# Fitting a nanobody to a PIN family toxin

The starting design is a nanobody that lays all three of its CDR loops against a mostly helical surface. That surface belongs to the target, a putative PIN family toxin component of a toxin-antitoxin system from unclassified Elusimicrobiota.

Target sequence: MVRVVLDTNVFISMLLKSRNCLKIRETFLNNLFEVIISPNLMREFLLTVRKEKFKDIFSRREIENLIELINTDMALIIPEEKISICRDSADNIILECAAAGKADFIVTGDNDLLALKSFRKIRIITPINFLKIL

Starting nanobody: QVKLEESGGGLVQAGGSLRLSCAASGRSLIFDDNGWFRQTPGKERELVAAIEFFGVSRHYADSVKGRFTISRDNAKSTVYLQMNSLKPEDTAVYYCAALDVALDEEYWGPGTQVTVSS

Predicted complex (target, then binder):
């Protein structure tokens, strides 16, 4: 089964009802790929969802439902290797999770990650391009 | 609604051990940060130990380092404080706390008394 790390912004876009990211969630719920997450990646998502700019946009119920989906259906990996090739620590957290989880893909809209094209044979692609390969 | 309940307190002689438990109900603690605090009458509540979710980082007050260990069991939604080599100075009411990181909300238990006799 294909193993995937989703960037924090993919989860945020699910809460924002983005068409492509909701399709990714639907495809995940149909068991077509496995999502890998780490504690640090999860913390980044939790801190992001509570930012002031989202305060009146996401309901408590929507946040809790997505958190429950992550808790019940995604594979937790605890990375031991520190990676520091990106300027942004958030991007390095994604690489650490993907390497430790032996991911096939990193799905992101972040241009800094996308510019790498791949990392240790892990392909880095956009949500729309990921949907094309499913 | 999250509800925290401490147990395991009591009277113990100096040099002894106690294990405090904090059970959560109403939701899982899996994505919460947790802590144990203590308070003696007339003093401010102080942090004793903290643990980030999934156990990736732990912190201890200097006065308890090497004697106390915080841990958690996600399947049971329970946080533990193992207290070894207890001293009379450890006598306090011990409170369990959880921080819901996504909602930035704090939850506290009612506390449990620990009394260490000399």

Numbering runs sequentially along each chain, without an antibody scheme. The nanobody's F31, F53 and V101 cover a hydrophobic patch formed by target M42, L46 and I67. Around it, the nanobody's acidic side chains pair with target R43, R50 and R60.

Each candidate mutates the best design so far, called the template. All structures and binding changes here are computed predictions, unconfirmed by measurement.

## 1. What do F31Q, F53M, L103D and D104W do?

F31 and F53 sit on the hydrophobic patch, L103 touches target R60, and D104 pairs with target R50. The result is a large predicted loss, with no reliable pose. Making positions 31 and 103 polar may remove useful packing, though no single mutation can be blamed.

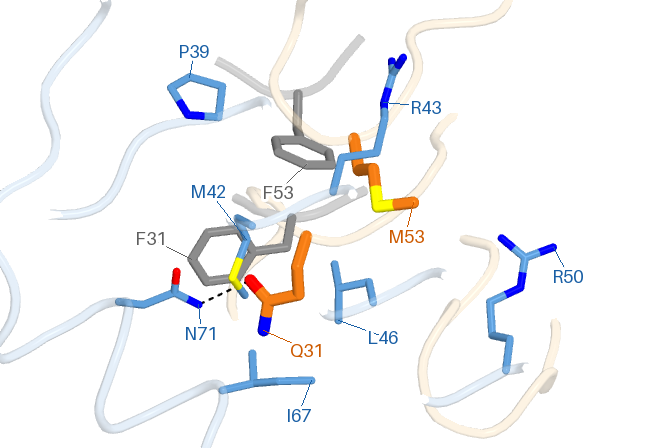
F53M and F31Q near target M42, L46 and I67, with old side chains gray, new ones orange and target residues blue. Only one of the repeated predictions is pictured each time, with dashes for its possible hydrogen bonds; the discussion ignores those that don't recur across predictions.

## 2. How do I30L and F53E fare?

I30 touches target N71, while F53 nestles among target P39, M42, R43 and L46. A large predicted loss follows, and the binding geometry is uncertain. Burying a charge in the largely hydrophobic site of F53 is a plausible cause.

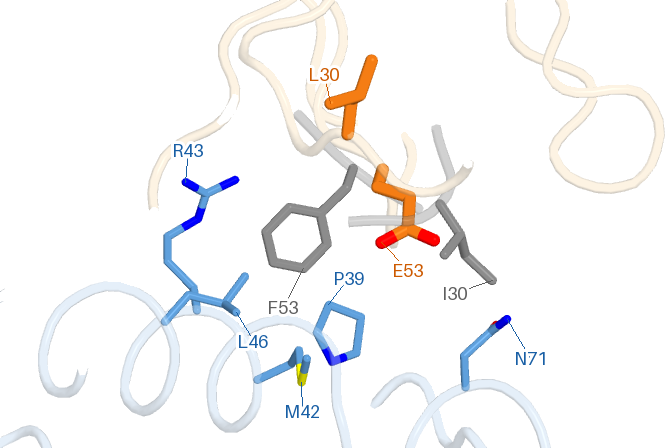
F53E and I30L overlaid on the template's pose, near target M42, R43, L46 and N71.

## 3. What comes of V56L and L103F?

V56 rests against target P39, and L103 against target R60. Enlarging both brings a large predicted gain, and this candidate becomes the template.

L56 now reaches target N40 and R43 as well as P39, while F103 extends from target R60 to I63 and E64. Both probably help by covering more helix surface, but their shares cannot be separated.

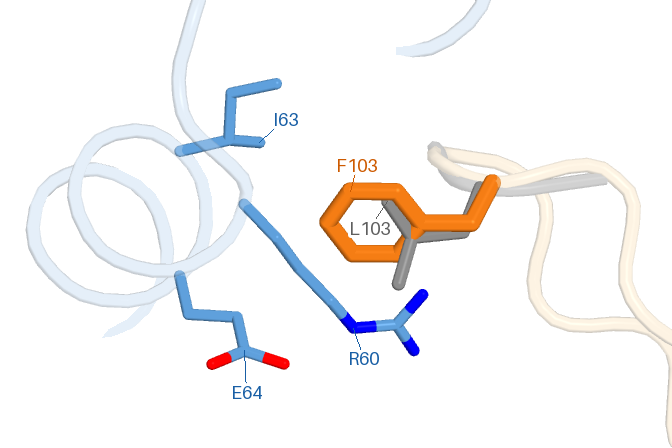
L103F beside target R60, I63 and E64.

## 4. What about E52Q, F53I, F54Y and A102V?

E52 forms a salt bridge with target R43, F53 covers the patch, F54 touches target P39 and L76, and A102 only grazes the surface. Together, the mutations give a large predicted loss.

Q52 loses the salt bridge, I53 retains only R43, and Y54 trades L76 for M42. Both V102 and F31 gain packing against target L46, apparently too little to compensate.

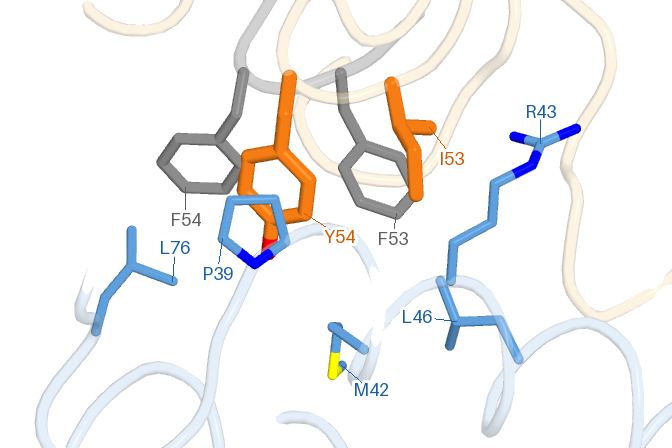
F53I and F54Y near target P39, M42, R43 and L76.

## 5. Where do D33Y and V101G lead?

D33 pairs with target R43. V101 lies against target L46 and L47, with its backbone hydrogen-bonded to R50. The predicted loss is large, and no dependable pose emerges. Removing a charge pair and a hydrophobic side chain together could explain it.

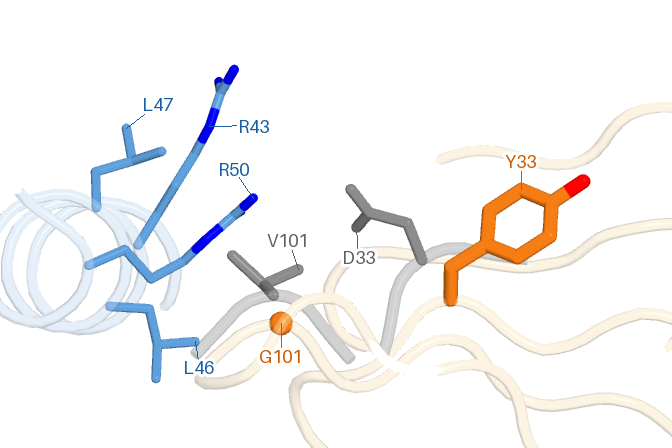
V101G and D33Y with target R43, L46, L47 and R50.

## 6. What happens with I30Y and F103D?

I30 contacts target N71, and F103 spans target R60, I63 and E64. This candidate takes a large predicted loss and cannot be placed with confidence. Aspartate might pair with R60, but it probably sacrifices the ring's packing and may repel E64.

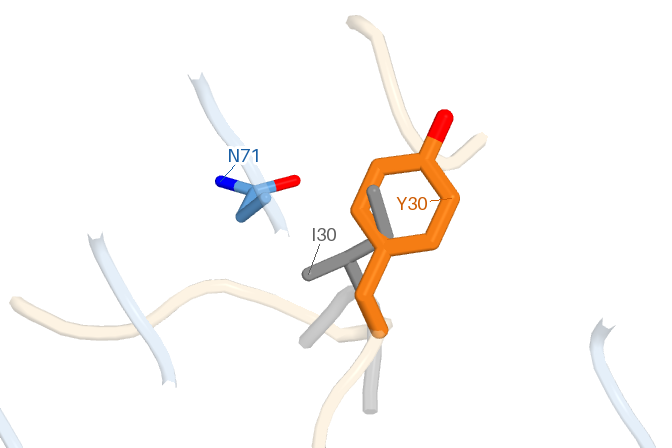
I30Y overlaid on the template's pose, beside target N71.

## 7. How do D33S, F53I, L56I and E105R play out?

D33 and E105 pair with target R43 and R60 respectively, while F53 and L56 lean on target P39 and R43. The outcome is a large predicted loss, without a trustworthy pose. Removing acids that face arginines is a likely contributor, and isoleucine may fit poorly at position 53.

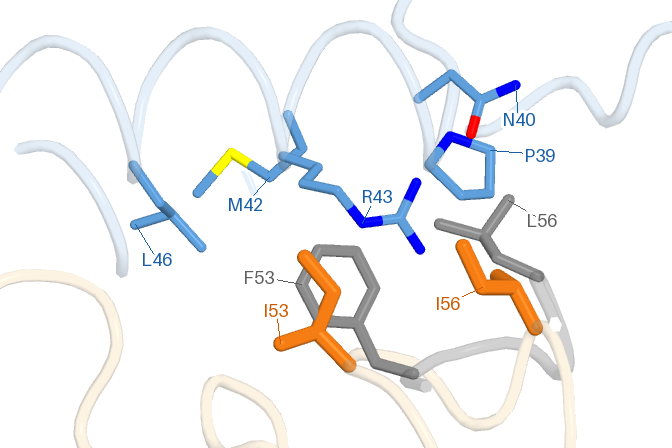
F53I and L56I near target P39, N40, R43 and L46.

## 8. What follows from F31Y, E52Q, F53M and L99E?

F31 touches target M42, I67 and N71, E52 pairs with target R43, and F53 covers the patch. L99 has no steady contact. The set yields a predicted gain and becomes the template.

Y31 hydrogen-bonds to target N71 and also reaches L46, while E99 forms a salt bridge with target R50. These additions seem to outweigh what goes: the salt bridge at 52, the P39 contact at 53, and I30's contact with N71. Flexible M53 still fits against target M42, R43 and L46.

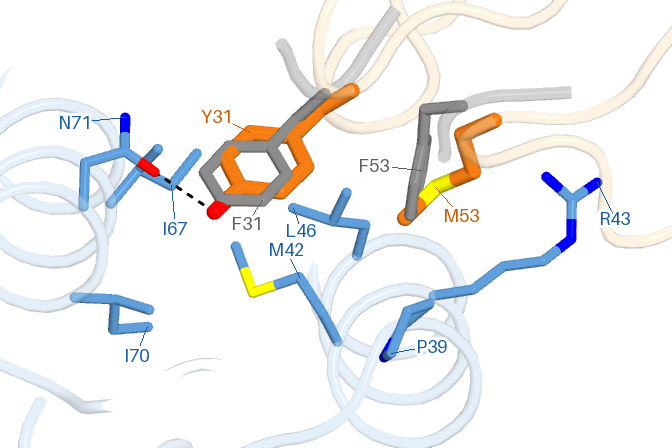
F31Y and F53M among target M42, R43, L46, I67 and N71.

## 9. What is the effect of F54M and E106T?

F54 lies against target P39 and L76, while E106 makes no lasting contact. Predicted binding is essentially unchanged, so the template stays. M54 keeps the same partners and T106 remains off the interface, suggesting that methionine can stand in for this ring.

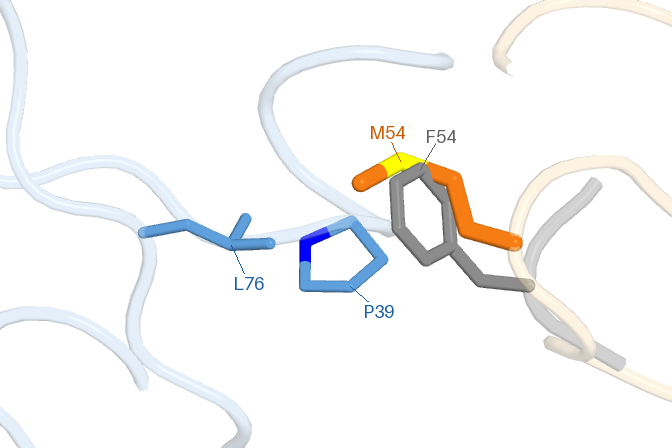
F54M beside target P39 and L76.

## 10. And F54M with S57G, D104G and E105D?

F54 touches target P39 and L76, S57 has no stable partner, and D104 and E105 pair with target R50 and R60. Predicted binding again holds level, and the template is kept.

M54 and D105 preserve their contacts and G57 makes none, but G104 only brushes R50. The salt bridge at 104 looks dispensable, perhaps because E99 also engages that arginine.

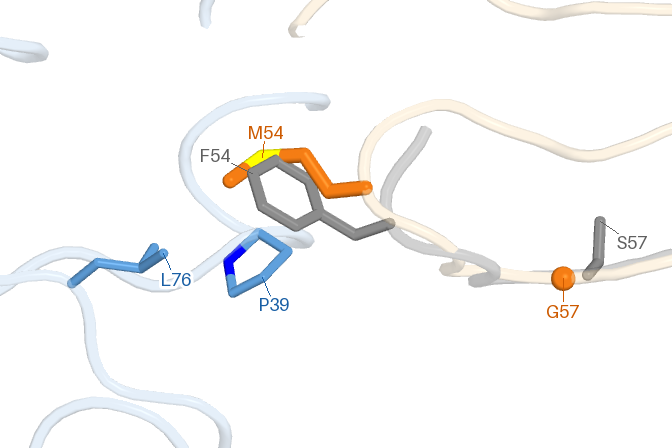
F54M and S57G with target P39 and L76.

## 11. What does reverting with Y31F and Q52E do?

Y31 hydrogen-bonds to target N71, and Q52 rests against target R43. The reversal produces a predicted loss. E52 regains its salt bridge, and F31 keeps the packing but lacks the hydrogen bond. This suggests that the tyrosine hydroxyl matters, although an advantage for glutamine at 52 is also possible.

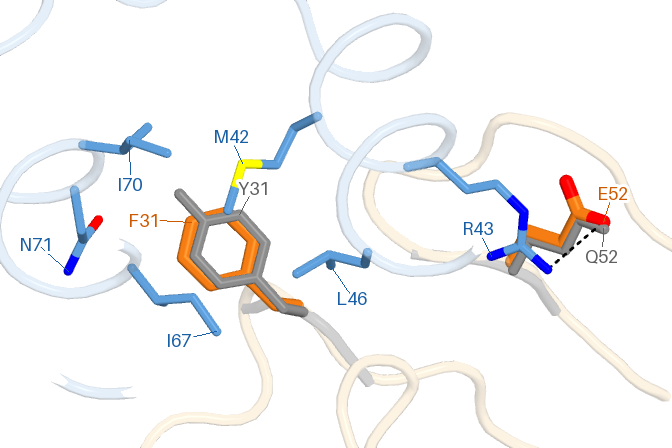
Y31F and Q52E near target M42, R43, I67 and N71.

## 12. How do V101D and F103Y compare?

V101 sits against target L46 and L47, and F103 against target R60, I63 and E64. A large predicted loss results, leaving the pose unresolved. A charge pressed against leucines is the likelier problem, but the tyrosine is not tested alone.

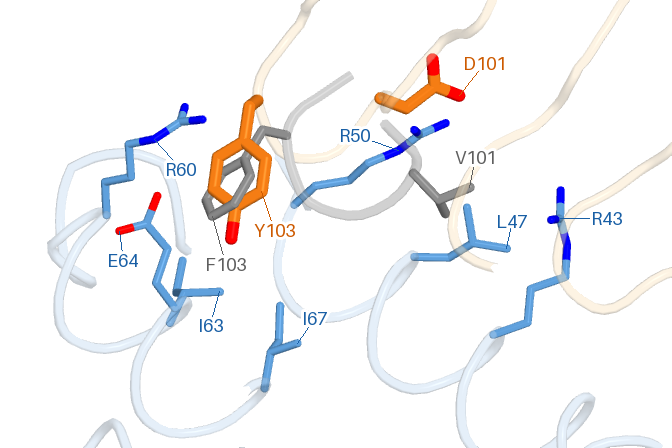
F103Y and V101D overlaid on the template's pose, near target L47, R50, R60 and I63.

## 13. What do F54Y, A102M, F103L and D104E bring?

F54 touches target P39 and L76, A102 skims the patch, F103 spans target R60, I63 and E64, and D104 pairs with target R50. The mutations bring a large predicted loss.

M102 reaches target L46 and I63, and E104 keeps the salt bridge. However, Y54 loses L76, L103 holds only R60, and E105 no longer pairs with R60. Reduced coverage at 103 probably contributes, and the bulkier M102 may shift the loop.

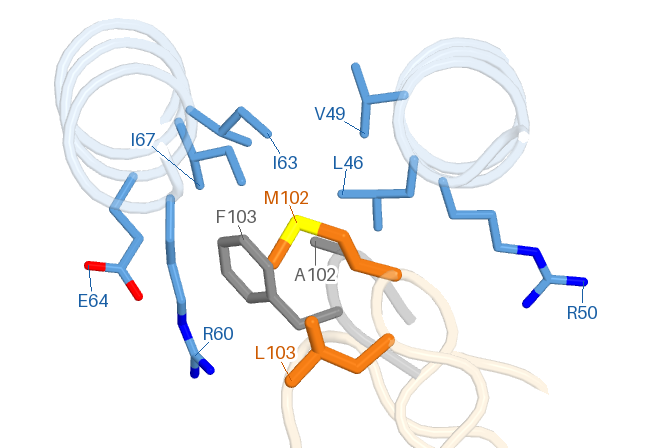
A102M and F103L near target L46, R60, I63 and E64.

## 14. What about F54L, F103M, D104W and E105A?

F54 reaches target P39 and L76, F103 covers the helix around target I63, and the acids pair with target R50 and R60. Here too the predicted loss is large.

L54 loses L76, M103 loses target E64, and both salt bridges vanish, though W104 still touches R50. Thinner packing and lost charge pairing probably add up.

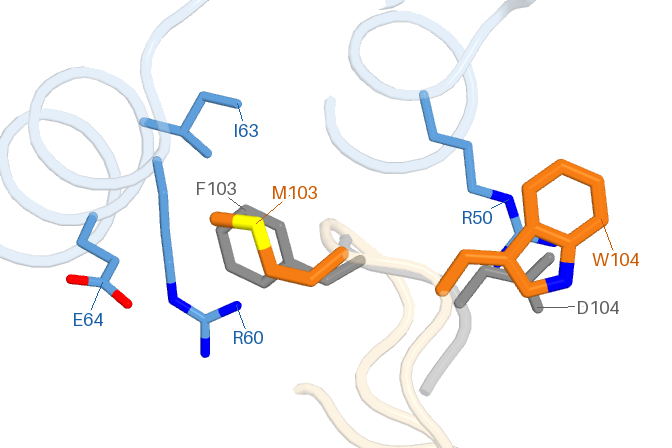
F103M and D104W with target R50, R60, I63 and E64.

## 15. Where do D100E and D104K lead?

D100 hardly reaches target R50, whereas D104 forms a salt bridge with it. The pair delivers a predicted gain and becomes the template.

E100 now pairs with target R60, while K104 lies against R50 without a salt bridge. Glutamate's extra reach plausibly supplies the benefit, and candidate 10 has already suggested that position 104 can spare its acid.

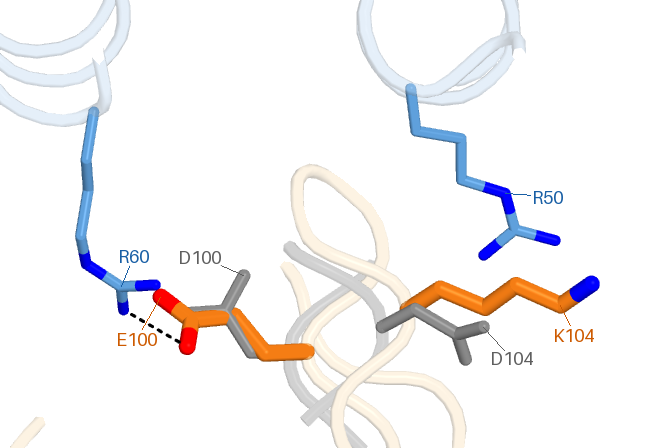
D104K and D100E near target R50 and R60.

## 16. What happens with F54L, E99K, E100D and K104P?

F54 touches target P39 and L76, E99 and E100 pair with target R50 and R60, and K104 leans on R50. The candidate shows a predicted loss.

L54 keeps its partners, but K99 puts a positive charge near R50. D100 exchanges the R60 salt bridge for a backbone hydrogen bond to R50, which P104 scarcely touches. Poorer charge matching is the likely reason.

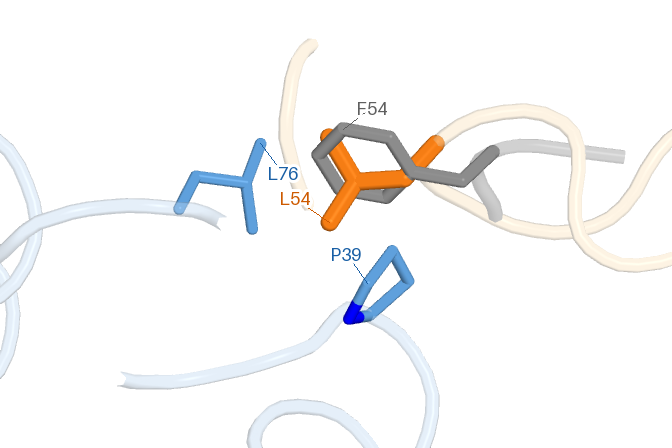
F54L beside target P39 and L76.

## The resulting design

Candidate 15 is the best overall, with a large predicted gain over the start and a confidently modelled interface. It carries F31Y, E52Q, F53M, V56L, L99E, D100E, L103F and D104K.

Final nanobody: QVKLEESGGGLVQAGGSLRLSCAASGRSLIYDDNGWFRQTPGKERELVAAIQMFGLSRHYADSVKGRFTISRDNAKSTVYLQMNSLKPEDTAVYYCAAEEVAFKEEYWGPGTQVTVSS

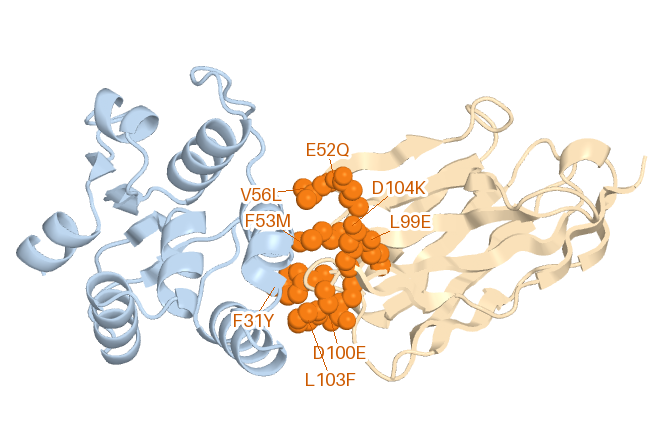
The final complex, with the target pale blue, the nanobody pale orange and side chains that differ from the start as orange spheres.

## What this target wants

The predictions favor broad hydrophobic coverage of the helices. On the nanobody, that means phenylalanine at 103, leucine at 56, valine at 101, and methionine or phenylalanine at 53 and 54. Position 31 suits an aromatic ring, apparently best a tyrosine that can hydrogen-bond to target N71.

They also favor acids facing the target's arginines: D33 for R43, E99 for R50, and E100 plus an acid at 105 for R60. Positions 52 and 104 can do without a negative charge.

Since every candidate combines mutations, the warnings are inferences. The predictions argue against charges at nanobody positions 53, 101 and 103, smaller side chains at 103, isoleucine at 53, tyrosine at 54, and positive residues at 99 or 105.